# Minibinder mutations against a cyclic nucleotide-binding domain-containing protein

The target is a cyclic nucleotide-binding domain-containing protein from the Telluria group.

Target sequence: MFDEFNRILAPHVVEVHFRKGEYLQRAGVPASVAYWLYRGVARRGMITKDGSDVTMAFSSEGDSCGSHHDLLAAQDGQPAQEFIIAETPVTAIRVEWATMARLREEHSLMREYYLKVSEHSIRRYSQSCLVRSMTSANCRLAAFREQYPGLEQRISQKSLASFLGITPQYMSTLLRQEQERGGD

Starting binder sequence: MSEERKKTLEAIEELEENLEEEIIEKKINPHLLGPILGFRIHIALSKKAAQEFLRELFEILDPENDPEETVEAMKEFLEEVKKEIKKEAEEEE

The predicted pose of the binder on its target:
């Protein structure tokens, strides 16, 4: 199995590095690449028309990383709506999306892999939708910690607030209140 | 036992038999071992267990590590992963 994956994929992948704050994907340009994260944290988000930063998801070690919505939209010539930014230094493996599509047509092993990754992604996406449906910020924070174990200590409070849909000021207040209850 | 757990155990056993070739002799592209094995672990185990193993996996595969030490750490790591897969399979029965 590992030898067959290597034979199929090794000619088409390249290691890439991003410093904190560098973009893996920029909005406004058609998306064309996906990544597997080897080290670090990436944040997928968008800037709304009113200038708000909204976080859709985070990816870390072992995750595939890419905007599936934007990759599909690029097939119709549409620019990316989302950005992907390094929250920490990132080491990743990059592959062209068109190449992955071709390899799935040519190799049953790649089709099986794609199916399993897609099923996993659907489950993660469904969980994110449930979190975003919660009205309580405390409930959303608890759900974030369950969805992303250990990630809170690796990202800024601003990025976490963006994911929770609250202001950075309220994020600080929420965390202080939580600590005071545990310290009481 | 599910097919995903069986395939993952088979993949781990294949890797164990060839560990020095894959890591020291670099038969596999060193940047593909982590993602391939990591994904198999992710689908074979509960979310919490998988994430704990994934963090450890990428520390073991740090390219700054001595390759001989990486092989030894991988042997221990793969045994622990197999134990957890079998444990979770038994709990579902």
């Amino acid at each position: 199995m590992f030898d067959e994956f290597n034979r199929i994929l090794a000619p088409h992948v390249v290691e890439v590095h991003f410093r904190k704050g560098e973009y893996l994907q920029r909005a406004g340009v058609p998306a064309s690449v996906a990544y597997w994260l080897y080290r670090g944290v990436a944040r997928r988000g968008m800037i709304t028309k009113d200038g708000s930063d909204v976080t859709m998801a985070f990816s870390s070690e072992g995750d595939s990383c890419g905007s599936h919505h934007d990759l599909l939209a690029a097939q119709d010539g549409q620019p990316a709506q989302e950005f992907i930014i390094a929250e920490t230094p990132v080491t990743a493996i990059r592959v062209e999306w068109a190449t992955m599509a071709r390899l799935r047509e040519e190799h049953s092993l790649m089709r099986e892999y794609y199916l399993k990754v897609s099923e996993h992604s659907i489950r993660r996406y469904s969980q994110s939708c449930l979190v975003r449906s919660m009205t309580s910020a405390n409930c959303r924070l608890a759900a974030f910690r369950e969805q992303y174990p250990g990630l809170e200590q690796r990202i800024s409070q601003k990025s976490l607030a963006s994911f929770l849909g609250i202001t950075p000021q309220y994020m600080s207040t929420l965390l202080r209140q939580e600590q005071e209850r545990g310290g009481d | 036992m599910s097919e995903e757990r069986k395939k993952t155990l088979e993949a781990i056993e294949e890797l164990e038999e060839n560990l020095e070739e894959e890591i020291i002799e670099k038969k596999i592209n060193p940047h593909l071992l982590g993602p391939i094995l990591g994904f198999r672990i992710h689908i074979a185990l509960s979310k919490k267990a998988a994430q704990e193993f994934l963090r450890e996996l990428f520390e073991i595969l740090d390219p700054e590590n001595d390759p001989e030490e990486t092989v030894e750490a991988m042997k221990e790591f793969l045994e622990e992963v197999k134990k957890e897969i079998k444990k979770e399979a038994e709990e579902e029965e």

All structures and binding outcomes here are computed predictions, not experimental measurements.

## 1. L37V

What happens to predicted affinity when L37V is introduced into the starting binder?

It falls. Leu37, in the binder's second helix, rests against target Phe2. Valine may be too short to reach that ring, but the mutant cannot be placed reliably on the target, so its contacts are unknown. The starting design remains the current lead.

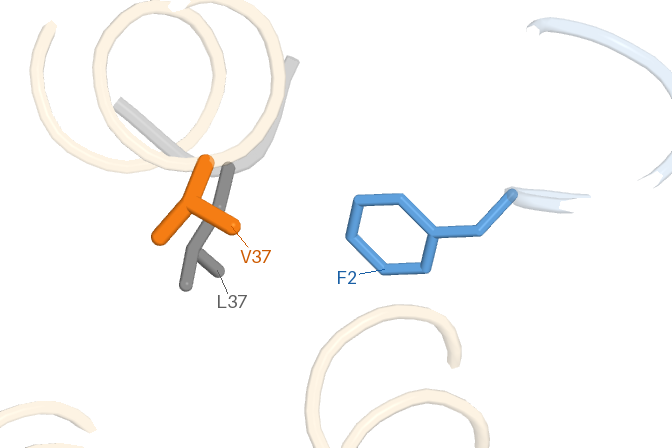
L37V beside target Phe2, with the old side chain in gray, the new one in orange and target residues in blue. These views use one predicted model apiece and draw its polar contacts as dashes; the text counts only contacts that most of the models share.

## 2. L32V

Is L32V predicted to be beneficial, detrimental or neutral?

Highly beneficial. In the binder's second helix, Leu32 touches target Leu9, Ala10 and Val13. Valine keeps Leu9 and Ala10, gives up Val13 and reaches Phe5 and Asn6, suggesting that a compact nonpolar group sits better against this target helix. Binder Lys26 also gains a salt bridge to target Asp3. L32V is carried forward.

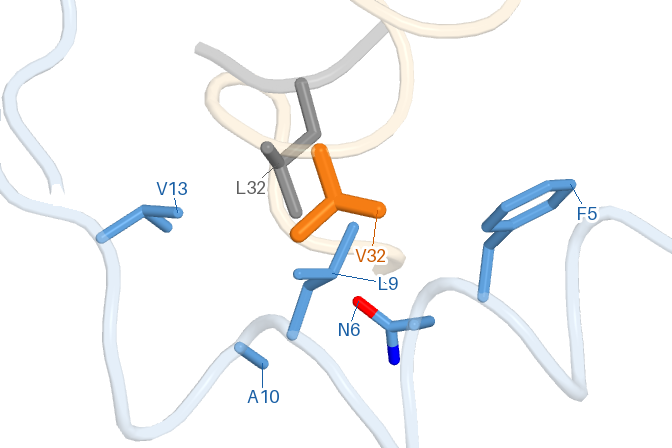
L32V with target Phe5, Asn6, Leu9, Ala10 and Val13.

## 3. V32T

Does V32T give stronger predicted binding than the current lead?

No, predicted binding weakens sharply, and no dependable bound arrangement emerges. Threonine resembles valine in shape but trades a methyl for a hydroxyl, which is probably costly to bury beside target Phe5 and Leu9. The binder keeps Val32.

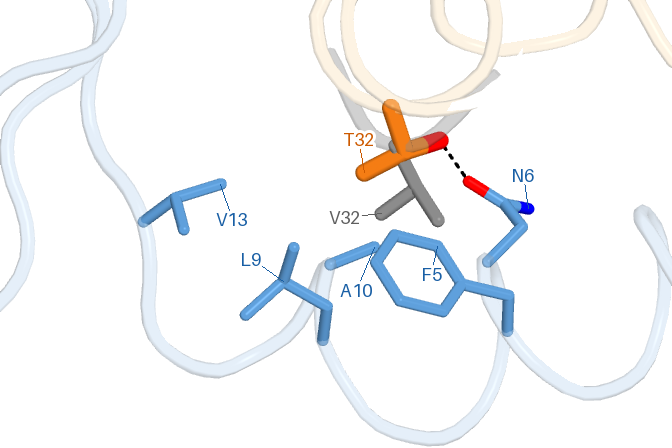
V32T with target Phe5, Asn6, Leu9, Ala10 and Val13.

## 4. P35M/H42Q

Does P35M/H42Q weaken or strengthen the binder's modelled grip?

It strengthens it. Binder Pro35 touches target Trp36, Tyr38 and Ile93. Methionine keeps only Trp36, but removing proline may steady the second helix. Binder Gln42 preserves histidine's hydrogen bond to target Asp63 and lies against His120 instead of Gly62. Neither mutation is tested alone, so the credit cannot be assigned. Both join L32V in the current lead.

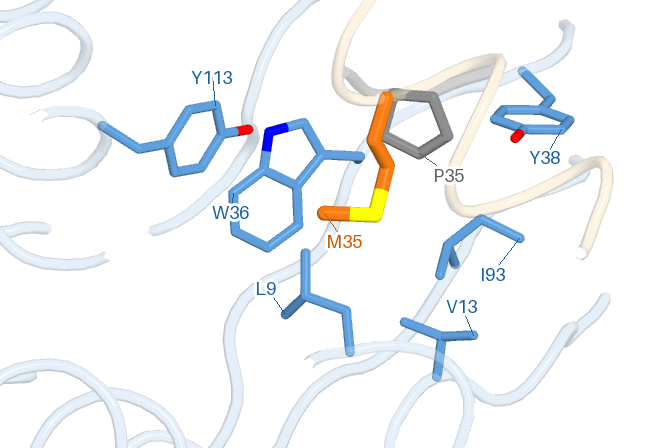
P35M among target residues including Trp36, Tyr38 and Ile93.

## 5. I36S/L37F

How does computed affinity respond to I36S/L37F?

It drops. Binder Ile36 sits among the rings of target Phe2, Phe5 and Tyr113, and the small, polar serine loses Tyr113. Binder Phe37 meets target Phe2, which leucine only grazes in the current lead. Poorer filling of the aromatic cluster may be responsible, though either mutation could contribute. Neither is kept.

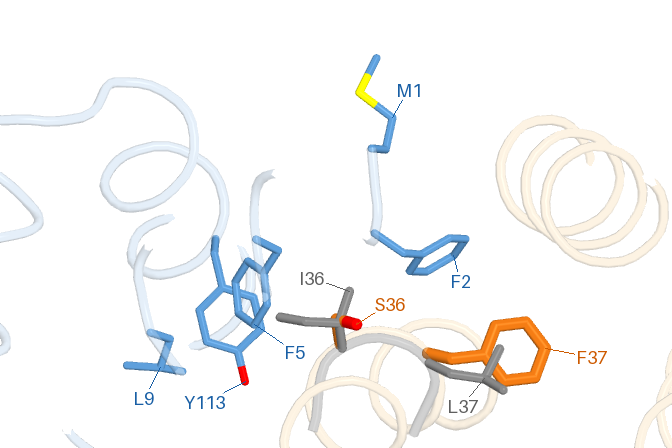
I36S/L37F with target Met1, Phe2, Phe5, Leu9 and Tyr113.

## 6. E22Y/H31K

Which word fits the predicted effect of E22Y/H31K: beneficial, detrimental or neutral?

Roughly neutral. In the binder's first helix, Tyr22 removes a negative charge near target Asp3 and touches both Asp3 and Phe2. In the second, Lys31 loses histidine's hydrogen bond to target Glu15. A gain and a loss may cancel, or both may matter little. The current lead stands.

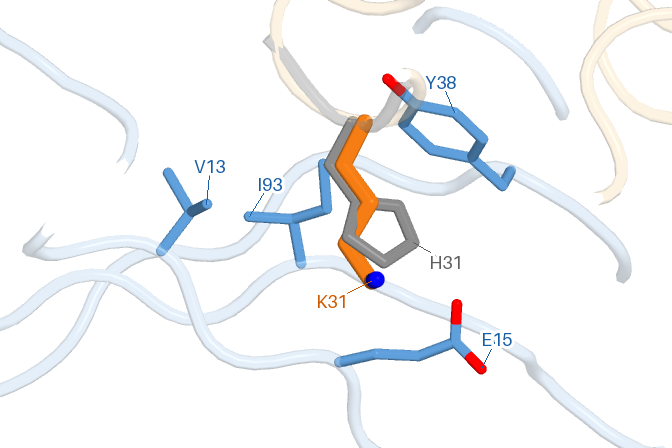
H31K with target Val13, Glu15, Tyr38 and Ile93.

## 7. E4Y

What does E4Y do to predicted affinity?

It lowers it greatly. Glu4, early in the binder's first helix, forms a salt bridge with target Lys116. Tyrosine still touches that lysine and hydrogen-bonds to it, but a neutral hydroxyl appears to be a poor substitute for an opposite charge. The bridge from binder Lys26 to target Asp3 also disappears. Glu4 stays.

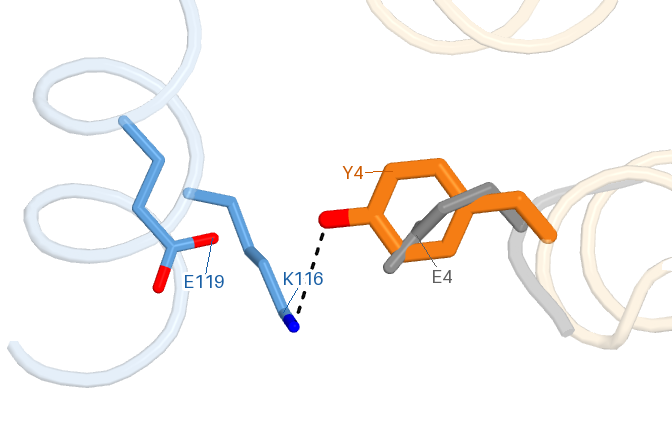
E4Y with target Lys116 and Glu119.

## 8. L15E

Is L15E expected to loosen or tighten the binder's hold?

It is expected to loosen it. Leu15, in the binder's first helix, lies against target Phe2. Glutamate keeps the contact, but a carboxylate likely suits that nonpolar ring poorly. Binder Lys26 again loses target Asp3. The mutation is dropped.

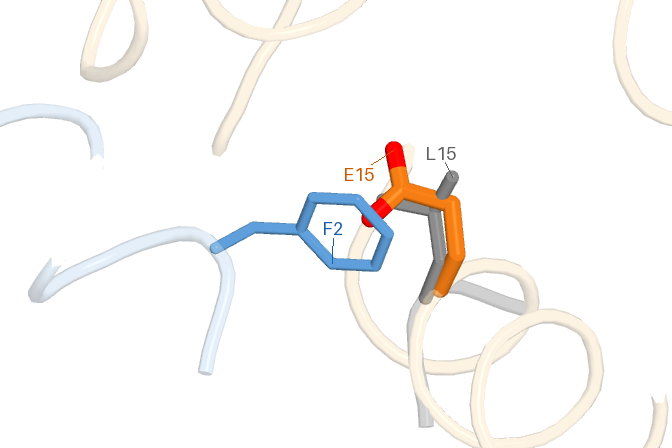
L15E beside target Phe2.

## 9. F39D/Q42R

What happens to modelled affinity with F39D/Q42R?

It falls. Phe39, in the binder's second helix, spans target Tyr113, Lys116, Val117 and His120, whereas aspartate reaches only Tyr113. Binder Arg42 exchanges the hydrogen bond to target Asp63 for bonds to His120 and the Gly62 backbone. Losing the broad aromatic surface is a plausible cause, though it is not tested separately. Neither mutation is kept.

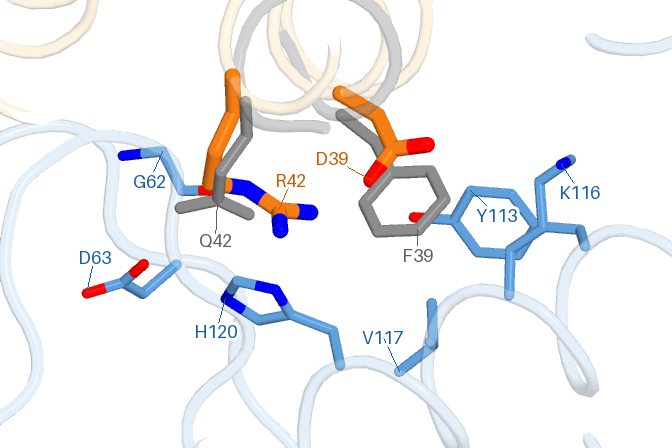
F39D/Q42R with target Gly62, Asp63, Tyr113, Lys116, Val117 and His120.

## 10. L15S

Does the prediction make L15S beneficial, detrimental or neutral?

Detrimental. Binder Ser15 still touches target Phe2 but offers much less nonpolar surface than leucine, and binder Lys26 loses its bridge to target Asp3. Together with L15E, this suggests that the contact with Phe2 needs to be hydrophobic. Leu15 stays.

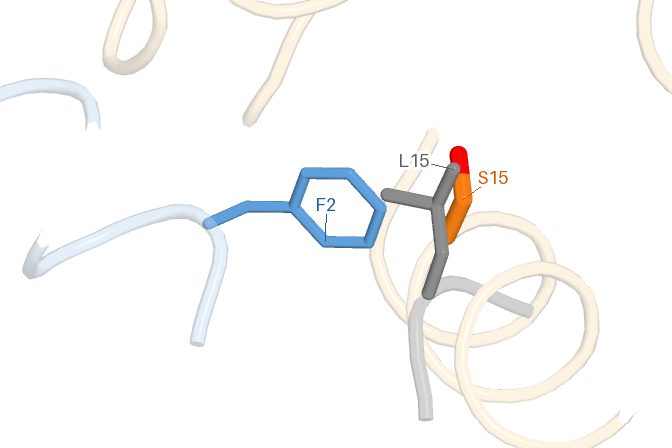
L15S beside target Phe2.

## 11. M35Y/I36W

Is the M35Y/I36W design predicted to bind more strongly than the current lead?

No, it is predicted to bind far more weakly. Binder Tyr35 adds contacts with target Phe5 and Leu9, while binder Trp36 adds target Met1 and hydrogen bonds to Tyr113. However, binder Ala11 and Leu15 both lose target Phe2. The larger rings may crowd the interface and disturb the first helix's fit. The pair is discarded.

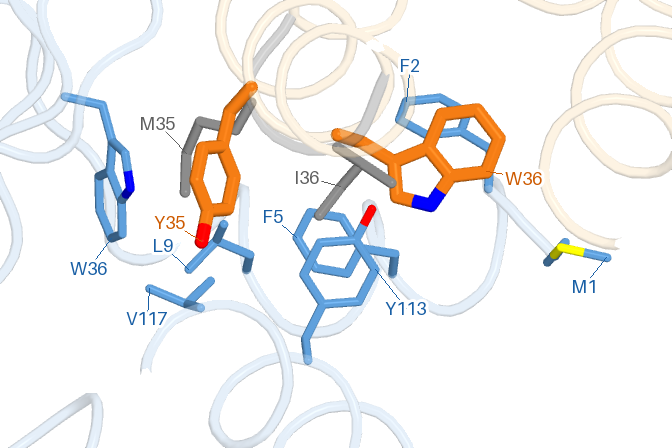
M35Y/I36W among target residues including Phe2, Phe5, Leu9, Trp36 and Tyr113.

## 12. I36V/K47E

Does I36V/K47E strengthen or weaken the computed grip?

It weakens it. The binder's shorter Val36 no longer reaches target Tyr113. In its third helix, Glu47 gains a salt bridge to target Arg124 but gives up lysine's hydrogen bond to Gln127 and contact with Gln147. Either mutation could account for the decline, and neither is retained.

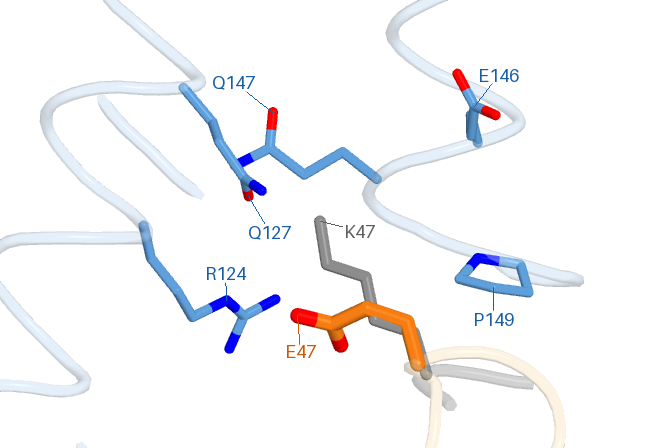
K47E with target Arg124, Gln127, Glu146, Gln147 and Pro149.

## 13. R55L

Where does predicted affinity go when R55L is introduced?

It holds about steady. Arg55, in the binder's third helix, rests on target Glu61 near the positive Arg154. Leucine keeps the Glu61 contact and removes the like-charge pairing, which suggests that this repulsion costs little. The current lead is unchanged.

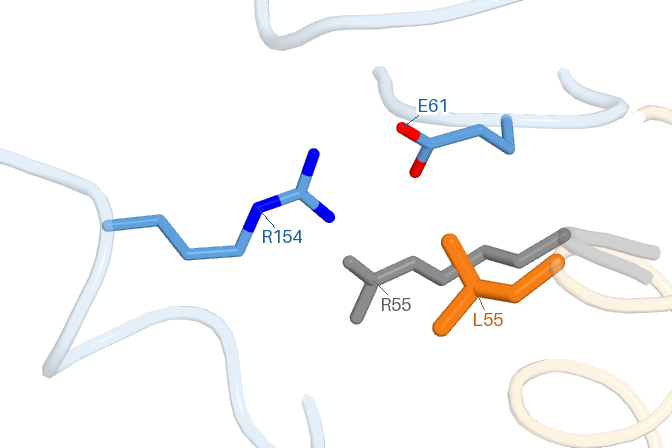
R55L with target Glu61 and Arg154.

## 14. I36L

Is the modelled effect of I36L beneficial, detrimental or neutral?

Detrimental. Leucine touches target Phe2, Phe5 and Tyr113 just as isoleucine does, so these contacts do not explain the result. Its different branching may shift the second helix, since binder Ile43 loses target His120. The binder keeps Ile36.

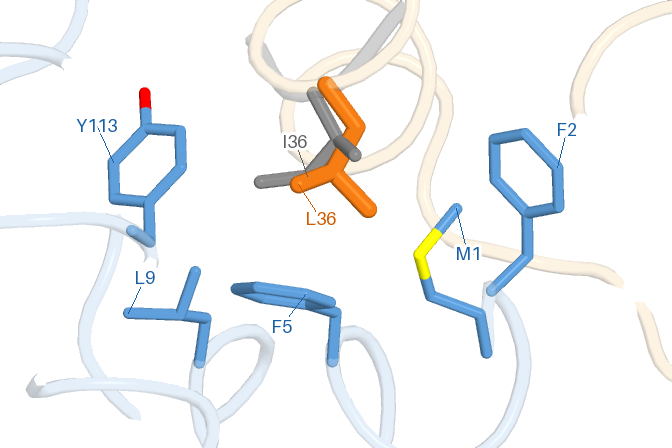
I36L with target Met1, Phe2, Phe5, Leu9 and Tyr113.

## 15. I36T/K48W

Does I36T/K48W bring stronger predicted binding than the current lead?

No, predicted binding weakens. Binder Thr36 loses target Tyr113 and brings a hydroxyl among aromatic rings. Trp48, in the binder's third helix, touches target Pro149 as lysine does. The other designs altered at position 36 cast suspicion on threonine, but this pair cannot establish it. Both mutations are dropped.

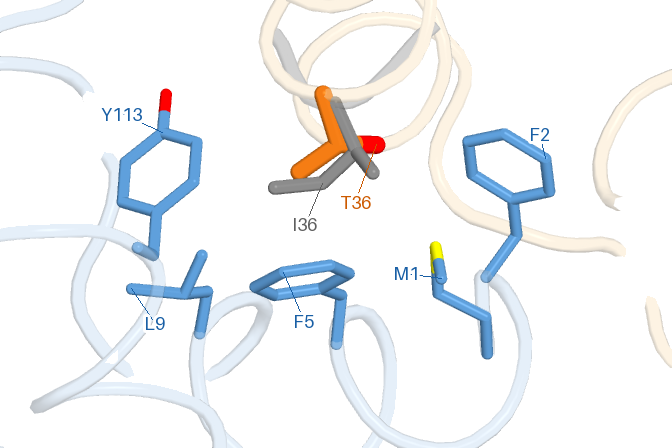
I36T with target Met1, Phe2, Phe5, Leu9 and Tyr113.

## 16. R40M

Does R40M tighten or loosen the predicted grip?

Neither; it is essentially unchanged. Arg40, in the binder's second helix, only brushes target Met1. Methionine makes fuller contact, but binder Glu14 loses its hydrogen bond to the Met1 backbone, possibly offsetting any gain. Arg40 stays.

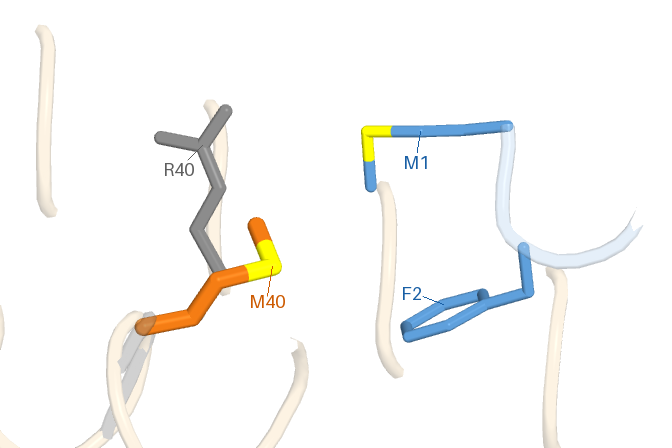
R40M with target Met1 and Phe2.

## What this target wants from a binder

The best design overall is design 4, carrying L32V/P35M/H42Q. It is predicted to bind far better than the start, with a confidently modelled interface.

Its sequence: MSEERKKTLEAIEELEENLEEEIIEKKINPHVLGMILGFRIQIALSKKAAQEFLRELFEILDPENDPEETVEAMKEFLEEVKKEIKKEAEEEE

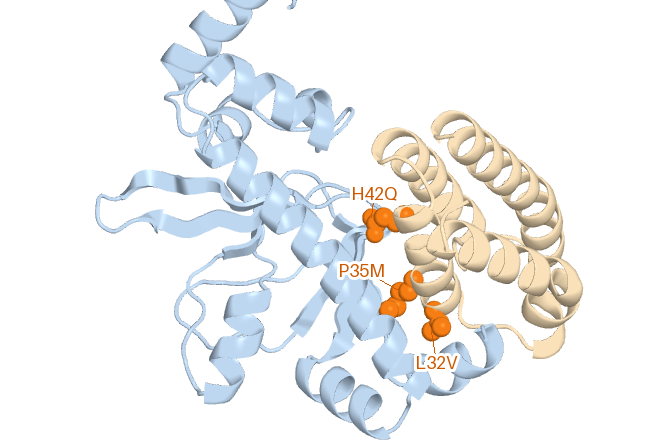
The whole final complex, with the target pale blue, the binder pale orange and side chains that differ from the start as orange spheres.

The predictions favor closely fitted nonpolar side chains against the target's N-terminal helix and Tyr113. Binder position 32 does best with compact valine, ahead of larger leucine or polar threonine. Position 36 favors isoleucine: every design replacing it fares worse, although only leucine is tested alone. Leucines at binder positions 15 and 37 suit target Phe2, and binder Phe39 appears useful for covering the patch from target Tyr113 to His120. Binder Met35 and Gln42 are favored as a pair.

Among polar contacts, the predictions most clearly favor binder Glu4 opposite target Lys116. The bridge from binder Lys26 to target Asp3 is missing in several poorer designs, though Lys26 itself is never mutated. Designs that remove like-charge pairings at binder positions 22 or 55 show no clear gain.

The predictions argue against polar groups on the hydrophobic face and against large rings at positions 35 and 36 together, where new contacts come at the expense of existing packing around target Phe2.